Student: The site on this Brix domain-containing protein from Candidatus Micrarchaeota features a tryptophan on a strand, and the binder is a nanobody.

The target sequence is: MAVYITTSKNPSQKTKTLCKAFSKLLPGSLSENRGRKGIEQIFMRAKLLGKSRVMLVYETDSLPSRICFMKIKAHSWEWAGAEIAISKFRVFRIPAELPDEIAANGPRGKEFDVLFDFDKPEGEDFIELRCERKNLSFIHRGKKLMELVL

The starting nanobody sequence is: EVQLLESGGGLVQPGGSLRLSCAASGRTFSTYAMGWFRQAPGKGREFVATISWDGSSTYYGDSVKGRFTISRDNSKNTAYLQMNSLRAEDTAVYYCAAGEGPAGSYMIEEEVDYWGQGTQVTVSS

Co-folded model of the target and the binder:
Amino acid sequence: MAVYITTSKNPSQKTKTLCKAFSKLLPGSLSENRGRKGIEQIFMRAKLLGKSRVMLVYETDSLPSRICFMKIKAHSWEWAGAEIAISKFRVFRIPAELPDEIAANGPRGKEFDVLFDFDKPEGEDFIELRCERKNLSFIHRGKKLMELVL
Amino acid sequence: EVQLLESGGGLVQPGGSLRLSCAASGRTFSTYAMGWFRQAPGKGREFVATISWDGSSTYYGDSVKGRFTISRDNSKNTAYLQMNSLRAEDTAVYYCAAGEGPAGSYMIEEEVDYWGQGTQVTVSS
């Protein structure tokens, strides 16, 4: 189980679109509305769901602008890494059927591997997360599925 | 909910030093990156400094880099701003700020979840 995905409170439709795309592209993930939950309640929800990470998408001027990660421990949590600034994103066509494995690569691949807590793929068919300095791309069989400009 | 209360402001001569404190009430102080902003009379609020949730990273506005140092003590739920080599242009009301997240770089006003009431710093001969 990988990631519990949620947002700042009262998210815009663009933020919801991004979170839905993440939930399709990140194996074992679940996206939920934040509602009135504070951070402690988000921690407890992620624990109940058996997720090792929380990904929070925050907004500036009703646009997604920051992605933050919580590391979930048995009785506590902590922020994992620095927050990731994003300036825009584009969702391409996401197939209904995708592999259930994902691997990060590129100059920032190790950073995102830690943030998402990815398992190493056992097979050769997996989603590629290409982690460049200013760009994050989800790719499968040479086709871009989503791109974030950092 | 978190309440932030600044202290340590006052009148100081140019070249002098002051240390500001920001005491946080409520739980989960480590939820927040902490920052300081300032507002001079007739001007907008200006970013001064931020410190990550665990104190491992700091960021400073260009006008204060090298003179000011932000720190935090999570066991005391307190953030600090040490201000050295003070100048007349540092005269302002200084506000403590808290934002959810670990900190990524400079904090902007739209990212702040909680503000203190402010403390006056006056640098005058």
């Amino acid at each position: 189980m990988a990631v519990y995905i949620t947002t700042s409170k009262n998210p815009s439709q663009k933020t919801k679109t991004l979170c839905k795309a993440f939930s399709k592209l990140l194996p074992g993930s679940l996206s939920e509305n934040r509602g009135r939950k504070g951070i402690e309640q988000i921690f407890m929800r992620a624990k109940l769901l058996g997720k090792s990470r929380v990904m929070l998408v925050y907004e500036t001027d009703s646009l997604p602008s920051r992605i933050c990660f919580m590391k979930i421990k048995a009785h506590s949590w902590e922020w994992a890494g620095a927050e990731i600034a994003i300036s825009k994103f584009r969702v391409f066509r996401i197939p209904a059927e995708l592999p259930d494995e994902i691997a990060a690569n590129g100059p920032r691949g190790k950073e995102f591997d830690v943030l998402f807590d990815f398992d190493k793929p056992e097979g050769e068919d997996f989603i590629e997360l290409r982690c460049e300095r200013k760009n994050l791309s989800f790719i499968h069989r040479g086709k871009k599925l989503m791109e974030l400009v950092l | 909910e978190v309440q932030l209360l600044e202290s340590g402001g006052g009148l100081v001569q140019p070249g002098g030093s002051l240390r500001l404190s920001c005491a946080a009430s409520g739980r989960t102080f480590s939820t927040y990156a902490m920052g300081w902003f300032r507002q001079a009379p007739g001007k907008g609020r200006e970013f001064v400094a931020t410190i990550s949730w665990d104190g491992s990273s700091t960021y400073y506005g260009d006008s204060v880099k090298g003179r000011f140092t932000i720190s935090r003590d999570n066991s005391k739920n307190t953030a600090y701003l040490q201000m050295n080599s003070l100048r007349a242009e540092d005269t302002a009301v200084y506000y403590c700020a808290a934002g959810e997240g670990p900190a990524g770089s400079y904090m902007i006003e739209e990212e702040v979840d909680y503000w203190g009431q402010g403390t006056q710093v006056t640098v005058s001969s």

Where does that tryptophan fit in?

Tutor: It is the target's W79, which meets the nanobody's T31 in CDR1, W53 in CDR2 and P102 in CDR3, numbering sequentially along each chain. All the structures and effects here are computational predictions, unconfirmed by experiment. Each variant is built on, and compared with, the parent sequence, meaning the best design so far.

Student: Can I order E100K in the nanobody without worrying about losing binding?

Tutor: No, binding is predicted to drop. E100, in CDR3, forms a salt bridge with the target's R34, rests against I39 and Y58, and has a hydrogen bond to Y58 and a backbone-mediated one to R66. Lysine reverses the charge, which probably clashes with R34. The nanobody shifts to another pose, with K100 against the target's E40.

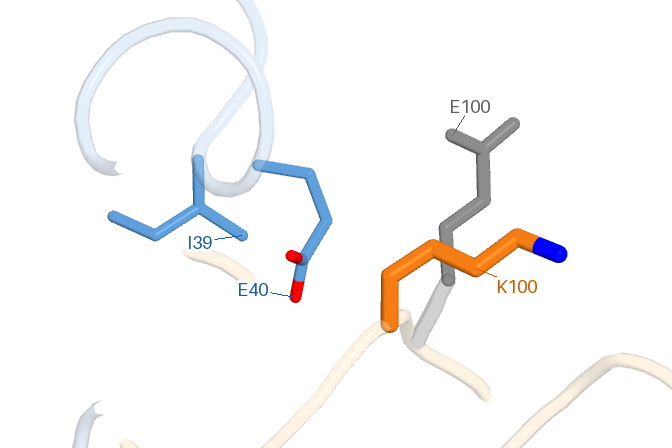
E100K near target I39 and E40, with the old binder laid onto the new pose, the old side chain gray, the new one orange and target residues blue. Only one of the repeated predictions is pictured each time, with dashes for its possible hydrogen bonds; the discussion ignores those that don't recur across predictions.

Student: True or false: W53N would boost the binder's affinity for the target.

Tutor: False; predicted affinity falls sharply. W53 lies against the target's E78 and W79, and the variant has no reliable bound position. A small polar amide presumably cannot replace that broad ring.

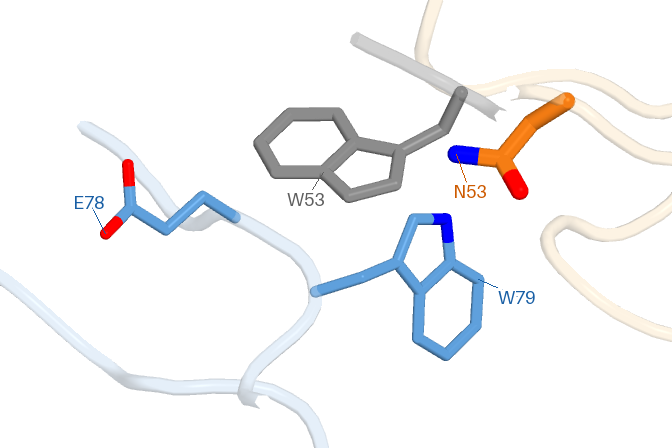
W53N beside target E78 and W79.

Student: How would you characterise the impact of G101W on the bound state?

Tutor: The modelled bound state is greatly destabilised. G101, in CDR3, only grazes the target's C68, W79 and E83, yet with tryptophan no convincing complex forms. The loop may have no room for a side chain here.

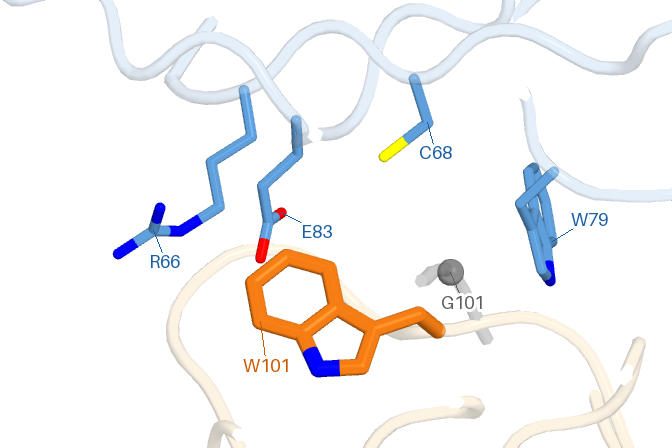
G101W among target R66, C68, W79 and E83.

Student: Can I order G101S with A103L and keep binding?

Tutor: No, a large loss is expected. The parent's G101 and A103 touch the target lightly, A103 at A82 and E83, and the variant cannot be placed with confidence. Position 101 is suspect after G101W, but the two replacements cannot be separated.

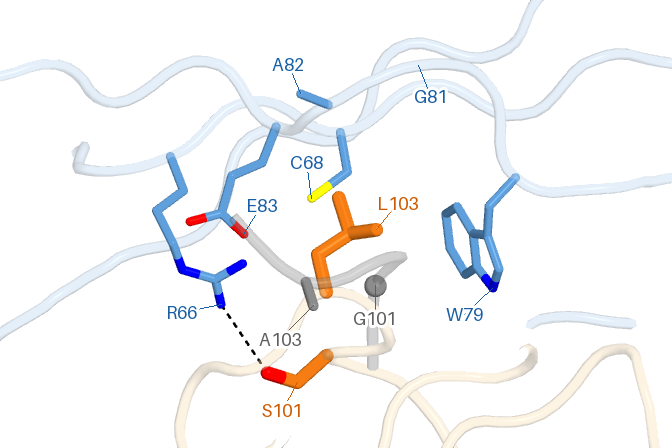
G101S and A103L near target R66, C68, W79, A82 and E83.

Student: True or false: S30M with G104V would raise affinity.

Tutor: False; predicted affinity stays about level. In CDR1, serine skims the target's W79, and methionine skims W77 too. In CDR3, V104 sits more firmly against the target's E83 than glycine does. Elsewhere, the nanobody's P102 loses contact with A82, while its E111 is no longer close to the like-charged E83. These changes may offset each other.

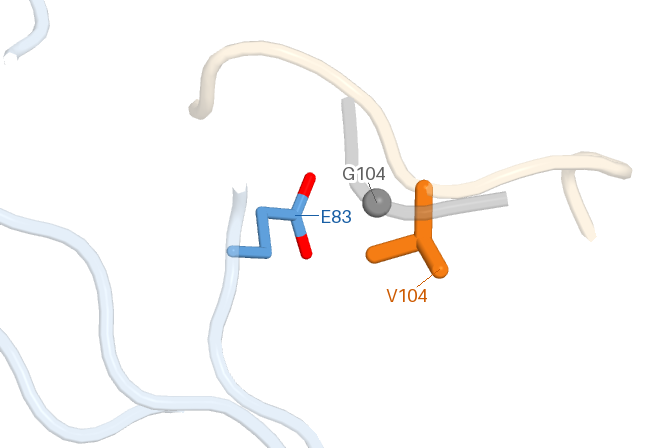
G104V beside target E83.

Student: What does W53M do to the bound state?

Tutor: It is strongly destabilised in the prediction, with no dependable pose. Methionine is hydrophobic, yet fares like asparagine. That suggests the target's E78 and W79 favor the size and flat shape of tryptophan.

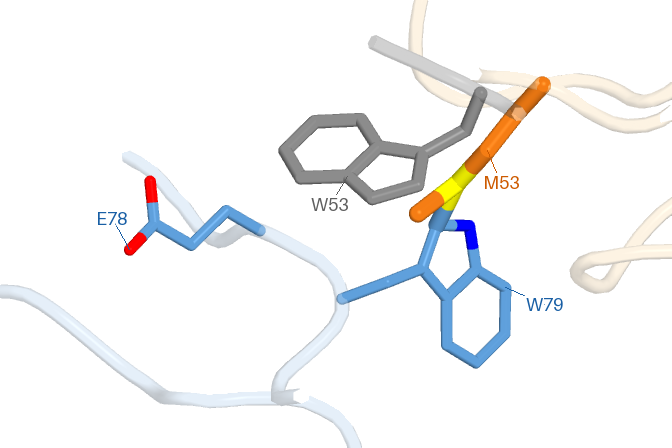
W53M beside target E78 and W79.

Student: Is E100P safe to order?

Tutor: No, binding is expected to fall steeply, and the nanobody's placement becomes uncertain. Proline has no carboxylate for the target's R34 or Y58, and it also constrains the loop's backbone.

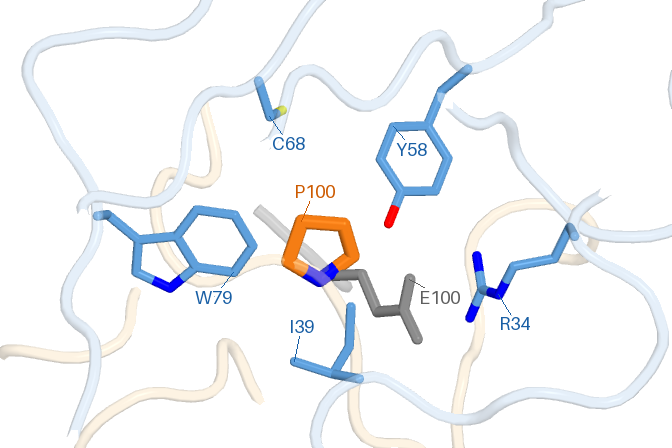
E100P among target R34, I39, Y58, C68 and W79.

Student: True or false: S30M with A103H would improve affinity.

Tutor: False; computed affinity hardly moves. M30 makes a backbone-mediated hydrogen bond with the target's W79, and H103 trades alanine's light contacts for a hydrogen bond to R66. The contacts do not explain why these bonds bring no gain.

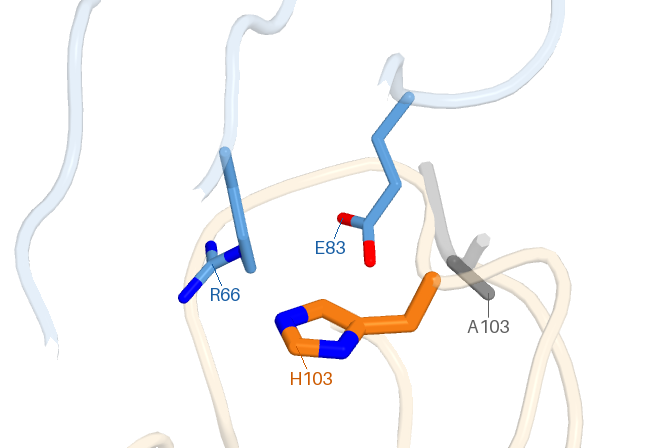
A103H near target R66 and E83.

Student: How does E100M affect the bound state?

Tutor: The predicted bound state is much less stable, and no clear pose emerges. Methionine could in principle cover the target's I39 and Y58, but offers R34 no charge. Glutamate's carboxylate therefore seems to matter more than its length.

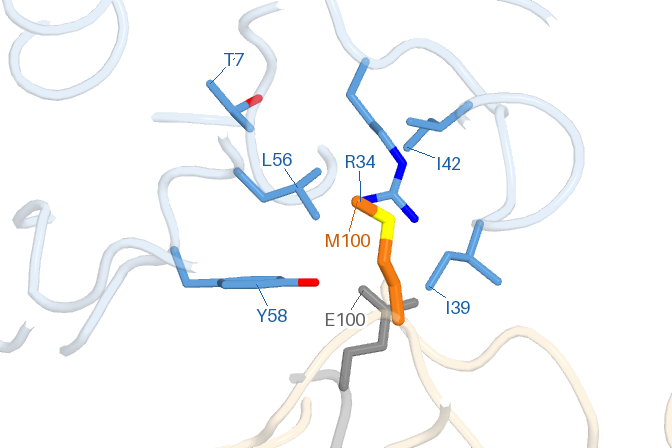
E100M among target residues including R34, I39 and Y58.

Student: Can I order T31Y without losing binding?

Tutor: Yes, predicted binding holds about steady. Tyrosine keeps threonine's contacts with the target's I39 and W77 and its backbone-mediated bond to W79, and adds hydrogen bonds to E40 and W77. The nanobody's E111 also gains a salt bridge with R66. The ring evidently fits, but the extra bonds bring no clear benefit, so T31 stays.

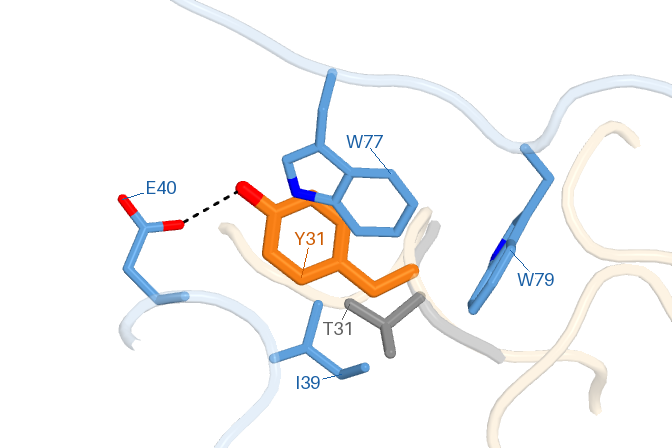
T31Y among target I39, E40, W77 and W79.

Student: True or false: G99L would boost affinity.

Tutor: True, predicted affinity goes up. G99, in CDR3, has no lasting target contact, whereas leucine leans against R66, probably using the hydrocarbon stretch of that arginine. The nanobody's E111 also gains contact and a hydrogen bond with the target's T60, and its E110 is no longer close to the like-charged D61. These may contribute too. G99L joins the parent sequence.

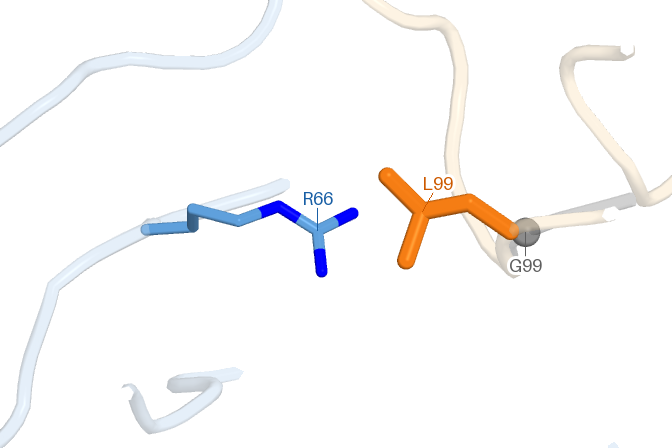
G99L beside target R66.

Student: How would you characterise the impact of G101P with P102D?

Tutor: The modelled bound state is severely destabilised, with no trustworthy pose. G101 now brushes the target's R66, C68 and W79, while P102 nestles against C68, W79, A82 and E83. Proline could distort the loop at 101, and aspartate brings a negative charge to a partly nonpolar patch beside E83. Either could be responsible.

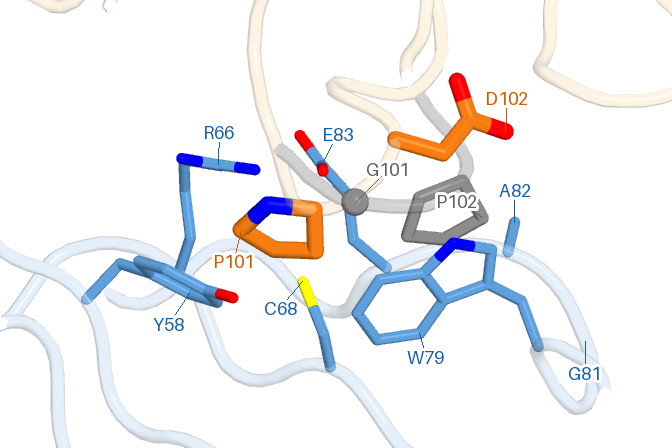
G101P and P102D laid onto the earlier pose, near target R66, C68, W79, A82 and E83.

Student: Can I safely order L99F with E100A?

Tutor: No, predicted binding drops heavily, and the complex is poorly defined. Phenylalanine replaces the leucine against the target's R66, and alanine removes the carboxylate that meets R34 and Y58. Earlier replacements of E100 suggest that loss could suffice, so L99F itself remains an open question.

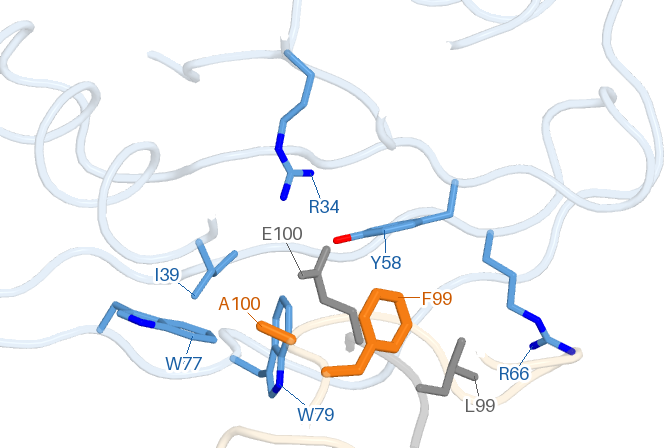
L99F and E100A near target R34, I39, Y58 and R66.

Student: True or false: G101N would strengthen binding.

Tutor: False; computed affinity is far lower, and the nanobody finds no settled position. Even a modest polar side chain fares badly beside the target's R66, C68 and W79. Space may be tight, or the loop may need backbone angles that glycine adopts most easily.

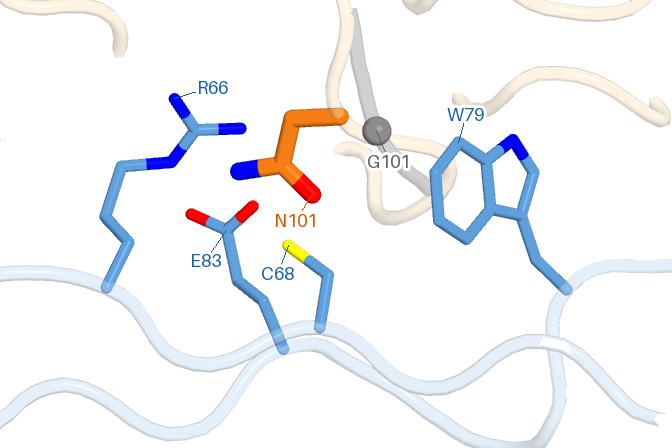
G101N laid onto the earlier pose, near target R66, C68, W79 and E83.

Student: What is the effect of S30T with A103N on the bound state?

Tutor: It is predicted to be stabilised. T30 turns serine's faint contact with the target's W79 into a backbone-mediated hydrogen bond. Where alanine only grazes A82 and E83, N103 hydrogen bonds with E83, including backbone to backbone, which may secure the loop. M30 makes a similar bond to W79 in a variant with no gain, hinting that N103 matters more, but neither replacement is tested alone. Both enter the parent sequence.

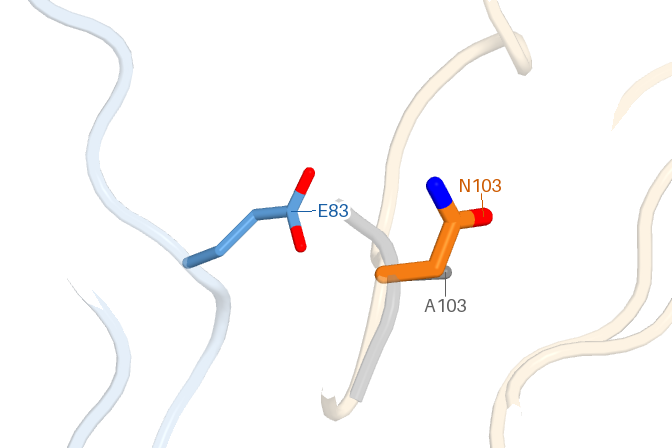
A103N beside target E83.

Student: Can I order E100I with G101W without worrying about binding?

Tutor: No, expect a large loss, with no credible pose in the prediction. Isoleucine cannot pair with the target's R34, and tryptophan adds bulk where glycine skims R66, C68 and W79. Both positions already appear sensitive on their own.

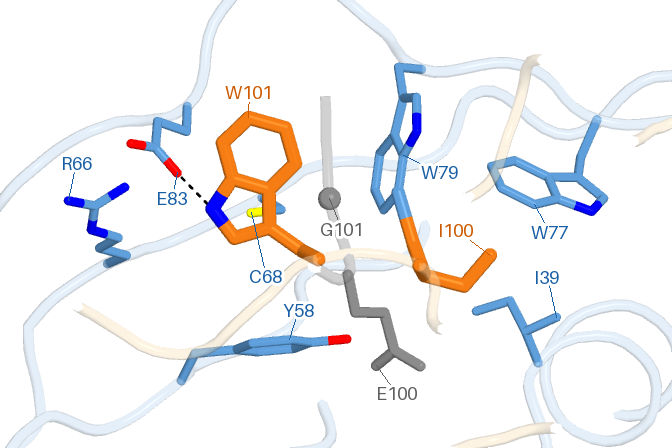
E100I and G101W near target I39, Y58, R66, C68 and W79.

Student: True or false: P102F with N103H would increase affinity.

Tutor: False; predicted affinity plunges, and the binding mode is unresolved. The variant replaces both the proline against the target's C68 and W79 and the asparagine bonded to E83. Histidine at 103 is tolerated in an earlier variant, so the bulky phenylalanine is the likelier cause, though that is an inference.

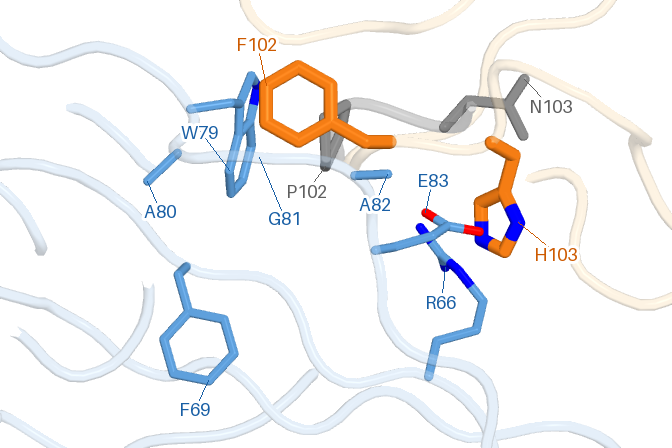
P102F and N103H laid onto the earlier pose, near target R66, W79, A82 and E83.

Student: How would you characterise the impact of P102S?

Tutor: The computed bound state is greatly destabilised. The nanobody adopts a different pose, in which S102 hydrogen bonds with the target's E40 and touches S76, far from proline's partners C68, W79, A82 and E83. Proline's compact, rigid ring probably both fits that patch and shapes the loop.

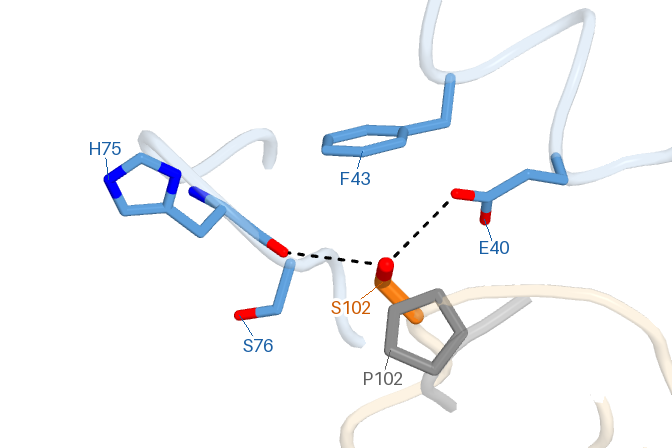
P102S near target E40, F43, H75 and S76, with the old binder laid onto the new pose.

Student: Which design comes out best overall?

Tutor: The one carrying S30T, G99L and A103N. It is predicted to bind far better than the start, with moderate confidence in the modelled interface.

Its sequence is: EVQLLESGGGLVQPGGSLRLSCAASGRTFTTYAMGWFRQAPGKGREFVATISWDGSSTYYGDSVKGRFTISRDNSKNTAYLQMNSLRAEDTAVYYCAALEGPNGSYMIEEEVDYWGQGTQVTVSS

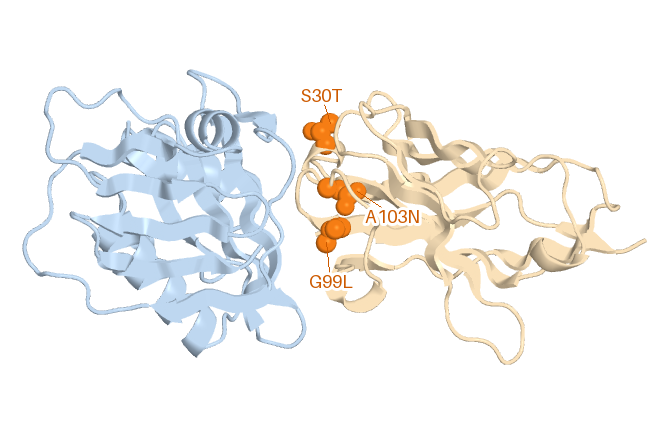
The final complex, with the target pale blue, the binder pale orange and side chains that differ from the start as orange spheres.

Student: So what does this target want from a binder?

Tutor: The predictions favor a conserved CDR3 core. That means an acid at 100 for the target's R34 and Y58, glycine at 101, and proline at 102 against C68, W79, A82 and E83. In CDR2, they favor tryptophan at 53, lying over E78 and W79.

Predicted gains come around that core, at positions that start with little or no contact. Leucine at 99 suits the target's R66, while threonine at 30 and asparagine at 103, as a pair, add backbone-mediated bonds to W79 and E83. Position 31 accepts threonine or tyrosine, and extra hydrogen bonds do not guarantee a gain.

The predictions argue against removing or reversing the charge at 100, adding a side chain at 101, replacing the proline at 102, or giving up the aromatic ring at 53.